The target is a Rieske domain-containing protein, a member of a family known for carrying an iron-sulfur cluster. Its site combines a patch of strands with loops that present histidine, proline and aromatic side chains.

Target sequence: MAQWVRLCGVGEAPAVGKVMESEAGGVEICLANVNGELSAIDNVCPHRQGPMGQGWLEGEAVVCPWHSWTFSLKTGLSEYPVHERVDVFAVRVEGEDVMVNLEPEPRGAGLNLSGGDGTRG

Starting design, a helical minibinder of 89 residues: PSEEKERLKELIRRFAENVELYDEVIDKAIEIMEKYGLEEFANAFVEIIEELTREAEAEGDPEKREYKLLNIEFLKRVLRRRMKHEANQ

This is the structural model for those sequences.
Amino acid sequence: MAQWVRLCGVGEAPAVGKVMESEAGGVEICLANVNGELSAIDNVCPHRQGPMGQGWLEGEAVVCPWHSWTFSLKTGLSEYPVHERVDVFAVRVEGEDVMVNLEPEPRGAGLNLSGGDGTRG
Amino acid sequence: PSEEKERLKELIRRFAENVELYDEVIDKAIEIMEKYGLEEFANAFVEIIEELTREAEAEGDPEKREYKLLNIEFLKRVLRRRMKHEANQ
């Protein structure tokens, strides 16, 4: 069931090419800005629990600052040789608010994408 | 420096045969970057990678050769990304 909550104000979101740590509803979230599009993934790296939002972007992926495990913002999947995944959360801007859906995208399918309402996750 | 360089080289050589050593390689690389600086690390890293790539290319078993080369190429990407990031800090 979708659970849209406010994550931050648009003025508090990361600048283009940046990531930040955030939290909503008790869920730690890494919020990223790739070319003006906001994306959100789990902030907790599955390797050693490194803080993804203290990392950096490489293309459309976030690099964990501790051991450089790298995860796609679109799928949550890691790069070879790591076979791990983080949750991906849908994001949308409503007025001056950045909203996040705390129900993660379904794993293995992208079938949960309902189409364009101005958000991309 | 030359002792740390040789230790990193041996660790990467072993990593090329066993990706489970990834954490040890990354931790050592970061330690050297922090202690001796990015330029010193980059110079050592280029030399290490050139030597270890040549060793891997000489591997007679094609499956082992491919595995070693893939792991070395992966490590090059990871550490070049990190060096670029550290240079901007």

All structures and binding changes described here come from computer prediction, and none is measured in the lab.

At the start, the binder's helix 2 meets target His67 through Tyr22, Asp23, Ile26 and Asp27. Its helix 4 runs from target Tyr80 and Pro81, in a loop, to target Trp56 and Glu58 on the strands.

Changing binder Phe74 to Ile, Arg81 to Met and Arg82 to Trp weakens predicted binding. In the starting design, Phe74 rests on target Tyr80 and Pro81, Arg81 forms a salt bridge with target Glu79, and Arg82 hydrogen-bonds to target Ser68 and the Pro65 backbone. The mutant cannot be placed reliably, but tryptophan is unlikely to reproduce the hydrogen bonds of Arg82.

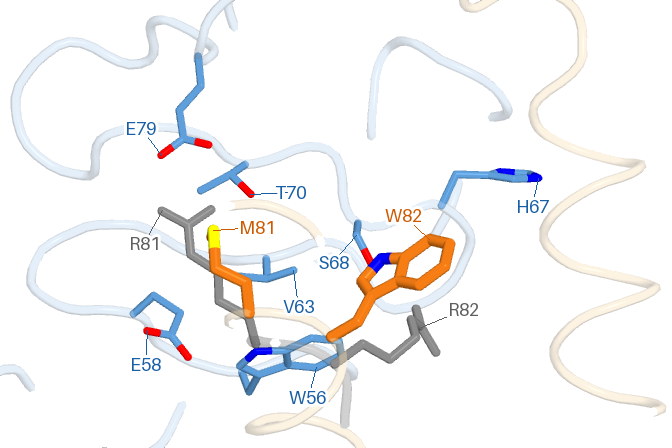
Arg81 to Met and Arg82 to Trp are overlaid on the earlier pose near target Trp56 and Glu58, with old side chains gray, new ones orange and target residues blue. Only one of the repeated predictions is pictured each time, with dashes for its possible hydrogen bonds; the description keeps to bonds found in a majority of the models.

Modelled binding after binder Tyr22 to Gln, Ile26 to Gln and Phe74 to Asp is worse than that of the starting design. Tyr22 and Ile26 originally pack against target His67, and Tyr22 also bonds to its backbone. The new contacts are uncertain, though a flexible glutamine may be a poor substitute for the tyrosine ring.

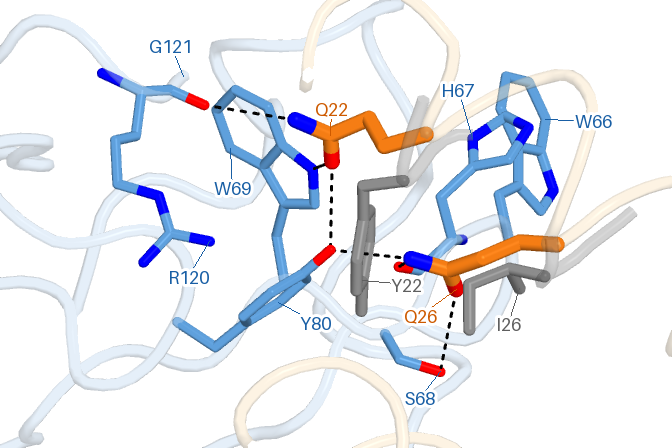
Tyr22 to Gln and Ile26 to Gln appear beside target Trp66, His67 and Trp69.

With binder Glu4 to Asp, Arg7 to Glu and Phe74 to Gly, the interaction is expected to be about the same, and the mutations are not kept. Positions 4 and 7 make no lasting target contact. Gly74 only grazes target Tyr80, but binder Phe15 and the Asn71 backbone now engage that residue, while binder Tyr22 reaches target Pro81. These gains may offset the missing ring.

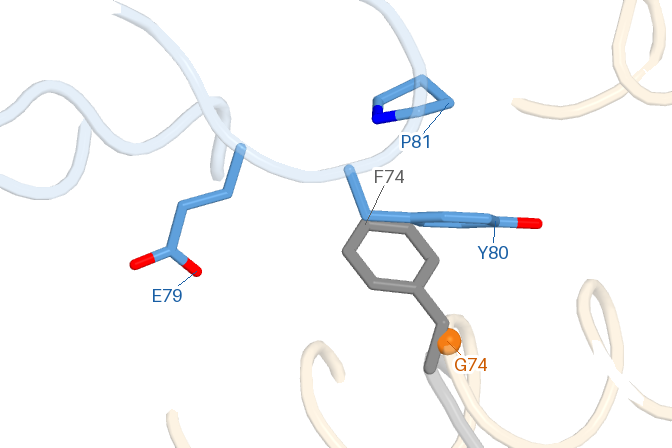
Phe74 to Gly is shown with target Glu79, Tyr80 and Pro81.

Mutating binder Arg7 to Glu, Phe74 to Leu and Arg82 to Phe is predicted to weaken binding. No dependable pose emerges. Since the previous design tolerates Glu7 and the loss of Phe74, suspicion falls on position 82, where phenylalanine could cover target Trp56 but offers no side-chain hydrogen bonds.

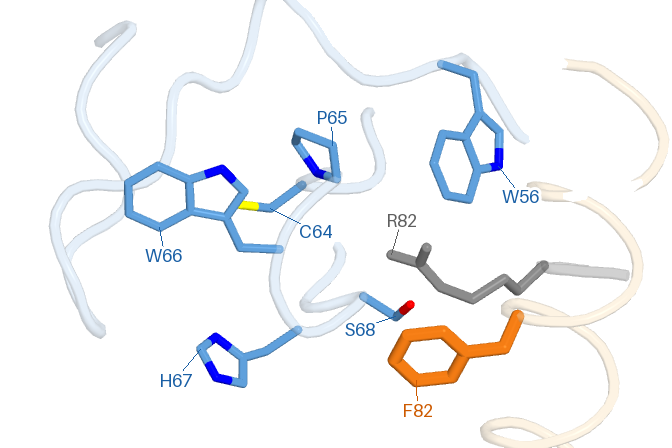
Arg82 to Phe is shown with target Trp56, Pro65 and Ser68.

After binder Ile30 to Val, Tyr67 to Pro and Phe74 to Tyr, computed binding is on par with the starting design, which remains the best so far. Tyr74 covers target Tyr80 and Pro81 as phenylalanine does. Binder positions 30 and 67 give up only glancing contacts, with target Trp66 and Tyr80 respectively.

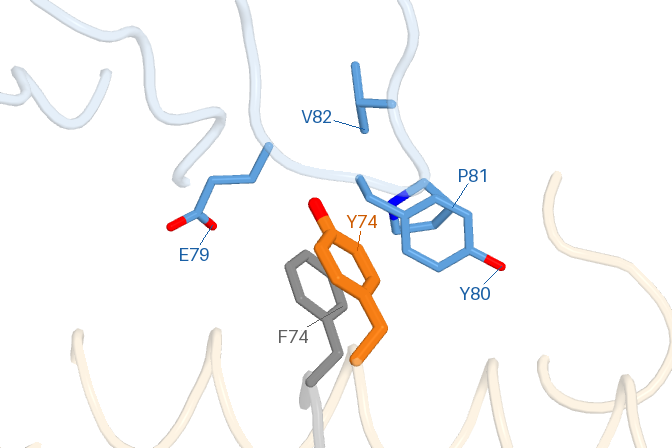
Phe74 to Tyr appears beside target Tyr80 and Pro81.

With binder Val19 to Ile, Ile26 to Asn and Arg81 to Met, the predicted interaction is more favourable. This becomes the best design so far, and all three mutations carry forward. Ile19, in a loop, keeps the contact with target Pro81. Asn26 still lies against target His67 and adds a hydrogen bond to the Trp66 backbone, which an isoleucine side chain cannot make.

Met81 gives up the salt bridge to target Glu79, stays on Glu58 and gains Val63, a suitable partner for a nonpolar chain. Binder Leu70 also settles against target Tyr80. Both the added bond and the packing may help, but their contributions cannot be separated.

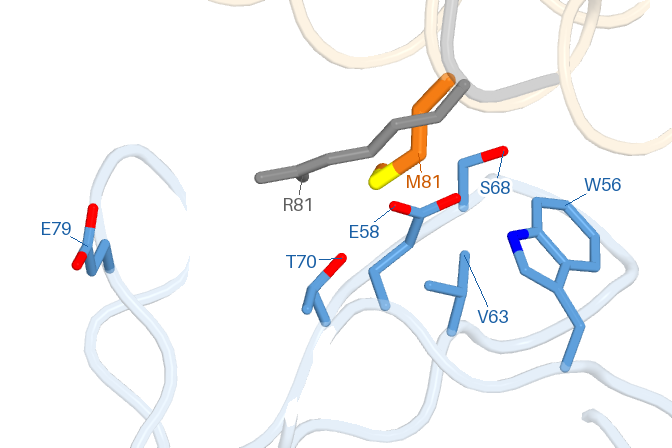
Arg81 to Met is shown with target Glu58, Val63 and Glu79.

On this new background, binder Asp23 to Gly, Ile30 to Trp and Leu70 to Ser greatly weaken predicted binding. Asp23 normally hydrogen-bonds to target His47 and pairs with Arg48, and glycine has no side chain for either role. Serine also offers target Tyr80 less surface than leucine. Either loss could matter, although the mutant's placement is unresolved.

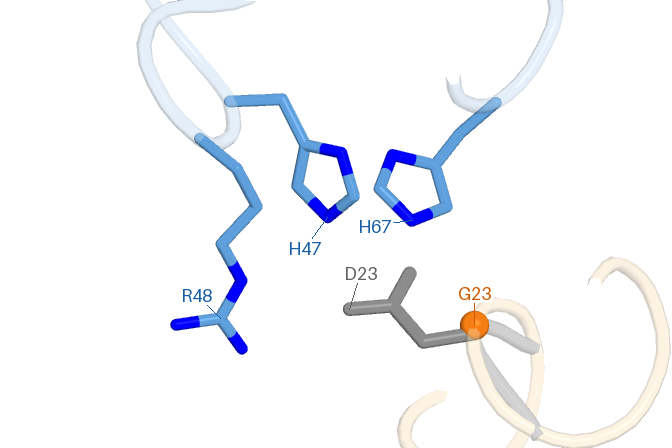
Asp23 to Gly is overlaid on the earlier pose near target His47, Arg48 and His67.

Modelled binding after binder Asp23 to Glu, Asn26 to Val and Arg82 to Val is far worse than that of the best design so far. There is no trustworthy pose to inspect. Glutamate keeps the charge but may be too long for target His47, and the valines cannot supply the side-chain bonds to target Pro65, Trp66 and Ser68.

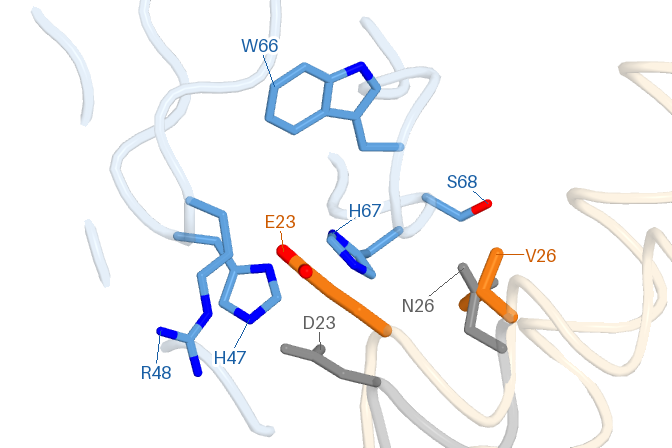
Asp23 to Glu and Asn26 to Val are overlaid on the earlier pose near target His47, Trp66 and His67.

With binder Tyr22 to Gln, Asn26 to Met and Tyr67 to Leu, the interaction is expected to be strongly disfavoured. Binder Tyr67 only brushes the target beforehand, so the likelier causes are losing the ring on target His67 and the amide that bonds to Trp66. The new arrangement is too uncertain to confirm this.

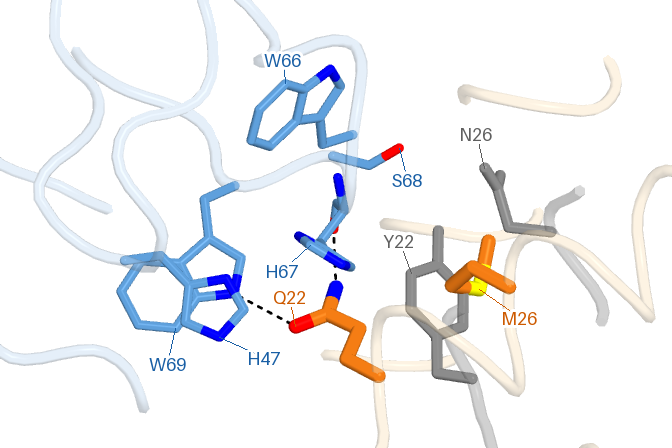
Tyr22 to Gln and Asn26 to Met appear beside target Trp66 and His67.

Changing binder Asn26 to Leu, Asp27 to Ser and His85 to Asn sharply weakens computed binding. Leucine is about the size of asparagine but cannot bond to the target Trp66 backbone, and Asn85 lacks the ring that leans on target Trp56. Asp27 has only a marginal contact by this stage. Without a reliable pose, the cause stays open.

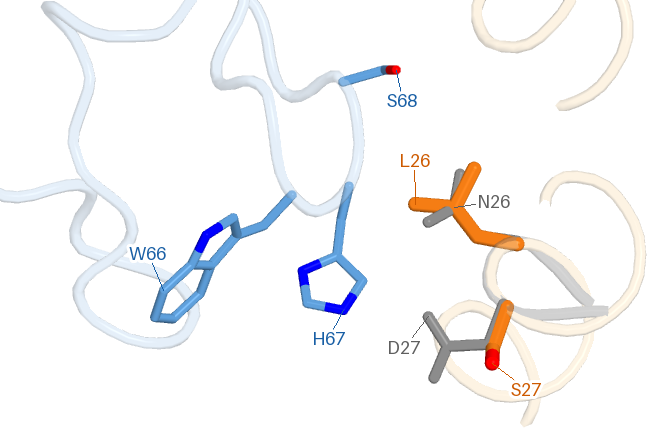
Asn26 to Leu and Asp27 to Ser are overlaid on the earlier pose near target Trp66, His67 and Ser68.

After binder Asp23 to Ser, Arg82 to Leu and His85 to Met, predicted binding falls far below that of the best design so far. Both residues resting on target Trp56 are replaced, along with the partner of target His47. The resulting contacts are unknown, but nonpolar bulk apparently does not make up for the polar groups removed.

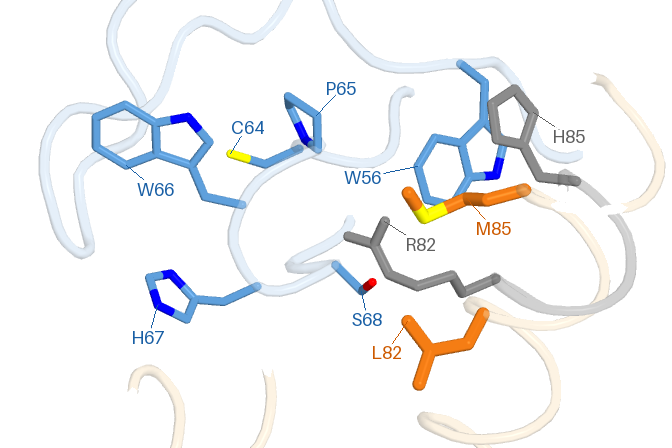
Arg82 to Leu and His85 to Met are overlaid on the earlier pose near target Trp56, Pro65 and Ser68.

With binder Ile19 to Ser, Asp23 to Gly and Phe74 to Tyr, the modelled interaction is much less favourable. The binder finds no clear position. Tyr74 is tolerated in an earlier design, which points toward the lost carboxylate at target His47 or reduced packing by binder position 19 on target Pro81.

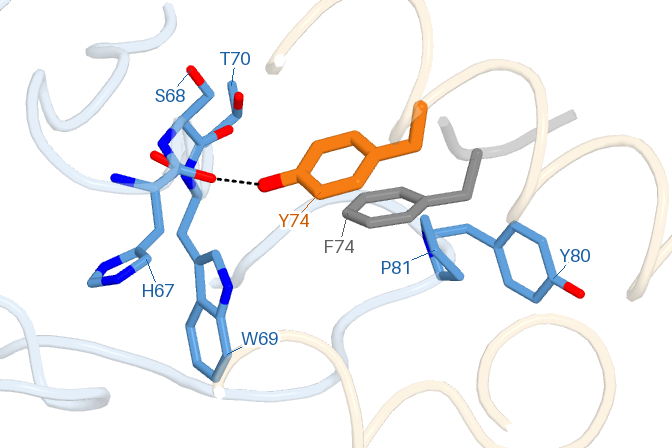
Phe74 to Tyr is shown with target Trp69, Tyr80 and Pro81.

Mutating binder Leu70 to Gly, Asn71 to Arg and Met81 to Gln is predicted to weaken binding severely. Beforehand, Leu70 packs against target Tyr80 and Asn71 hydrogen-bonds to it. Glycine and the much longer arginine may undo that hold, and glutamine is a more polar neighbour for target Val63, though no firm pose supports these readings.

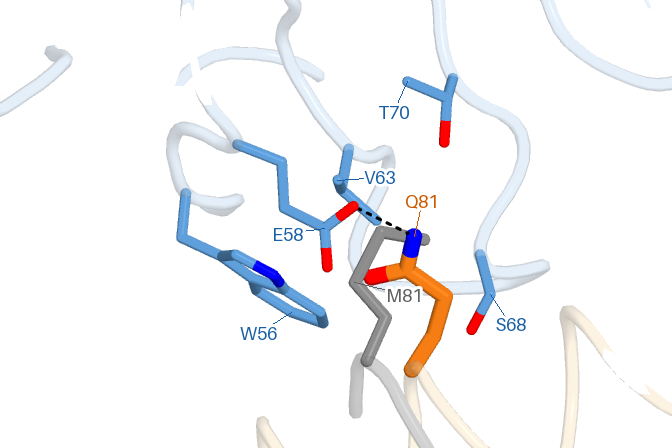
Met81 to Gln appears beside target Glu58 and Val63.

Computed binding after binder Tyr22 to Gly, Leu70 to Phe and Phe74 to Pro is much poorer than that of the best design so far. Glycine removes the ring lying on target His67, and proline may distort helix 4 where it faces target Tyr80. With the complex poorly defined, Phe70 cannot be judged separately.

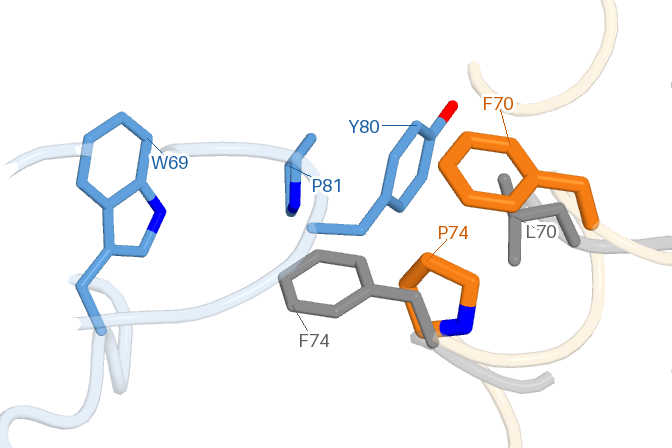
Phe74 to Pro and Leu70 to Phe are overlaid on the earlier pose near target Trp69, Tyr80 and Pro81.

With binder Asp23 to Ser, Asn71 to Gly and Arg82 to Gln, the interaction is expected to be heavily disfavoured. The original residues hydrogen-bond across the site, to target His47, Tyr80, Pro65 and Ser68. The new geometry is uncertain, but serine and glutamine, though polar, may be too short to stand in.

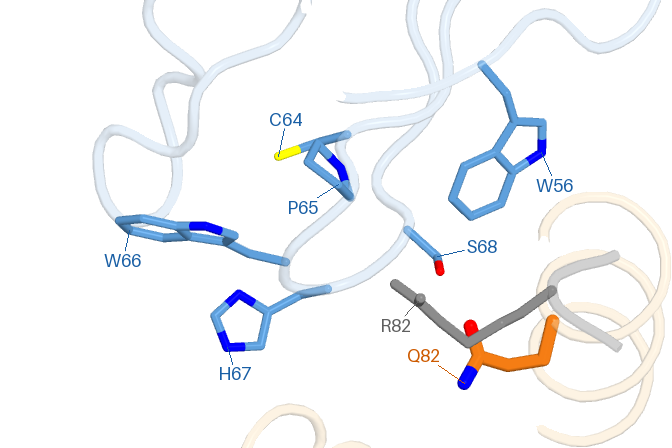
Arg82 to Gln is overlaid on the earlier pose near target Trp56, Pro65 and Ser68.

Changing binder Leu70 to Tyr, Phe74 to Asn and Leu75 to Ile greatly strengthens predicted binding, and all three are kept in the new best design so far. Tyr70 and Asn74 both lie against target Tyr80, while position 75 has no stable target contact before or after.

Position 74 lets go of target Pro81, and binder Tyr22 now packs against target Trp69, Tyr80 and Pro81. A smaller residue at 74 may leave room for Tyr22, as the Gly74 design also suggests, although that design shows no overall gain and no mutation here is tested alone. The improvement comes despite binder Asp23 losing its salt bridge to target Arg48.

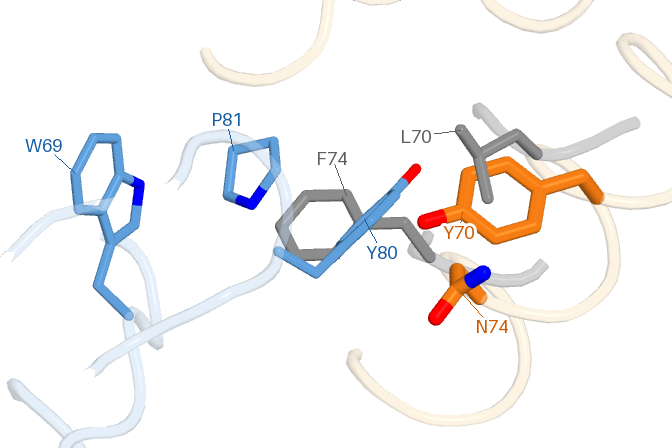
Phe74 to Asn and Leu70 to Tyr appear beside target Trp69, Tyr80 and Pro81.

Modelled binding after binder Asp27 to Asn, Val78 to Glu and Arg82 to Pro is far worse than that of this latest best design. Proline removes the arginine side chain from target Trp56, Pro65 and Ser68 and may bend the helix. Glu78 brings a charge to where valine skims target Ser68 and Tyr80. Both explanations are tentative, as the mutant has no convincing pose.

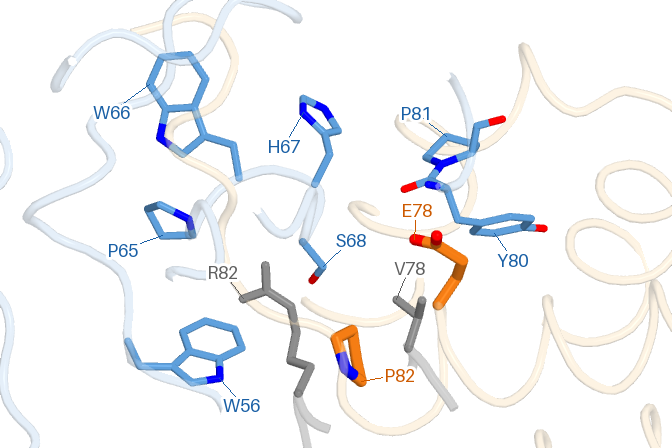
Arg82 to Pro and Val78 to Glu are overlaid on the earlier pose near target Trp56, Ser68 and Tyr80.

The best design overall carries Val19 to Ile, Ile26 to Asn, Leu70 to Tyr, Phe74 to Asn, Leu75 to Ile and Arg81 to Met. Its interface is modelled with confidence, and it is predicted to bind far better than the start.

Final sequence: PSEEKERLKELIRRFAENIELYDEVNDKAIEIMEKYGLEEFANAFVEIIEELTREAEAEGDPEKREYKLYNIENIKRVLRMRMKHEANQ

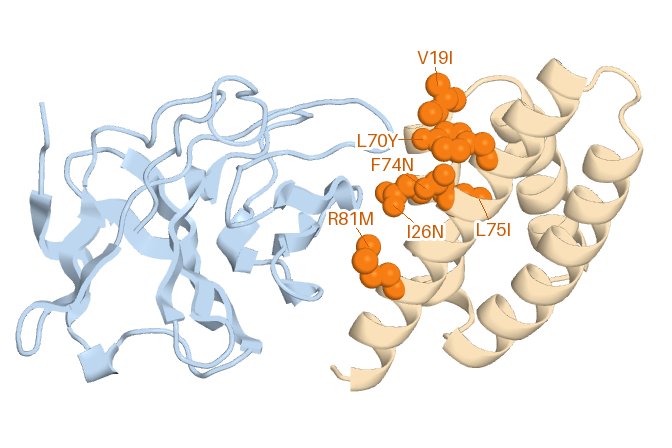
The final complex shows the target in pale blue and the binder in pale orange, with side chains that differ from the start as orange spheres.

The predictions favour a binder that surrounds target His67 with an aromatic ring and short polar side chains. Binder Tyr22 bonds to the His67 backbone, Asp23 to target His47, and Asn26 to the target Trp66 backbone. Around target Tyr80 and Pro81, they favour packing from binder Ile19, Tyr22 and Tyr70 and a hydrogen bond from Asn71, while position 74 needs no ring. On the strands, they favour a nonpolar Met81 against target Val63, with binder Arg82 and His85 on target Trp56 and the arginine also bonding to target Pro65 and Ser68.

The changes to avoid are replacements of binder Tyr22, Asp23 or Arg82, nonpolar substitutes for Asn26, and proline at 74 or 82. Every design containing one is predicted to bind worse, although each also carries other mutations that may share the blame.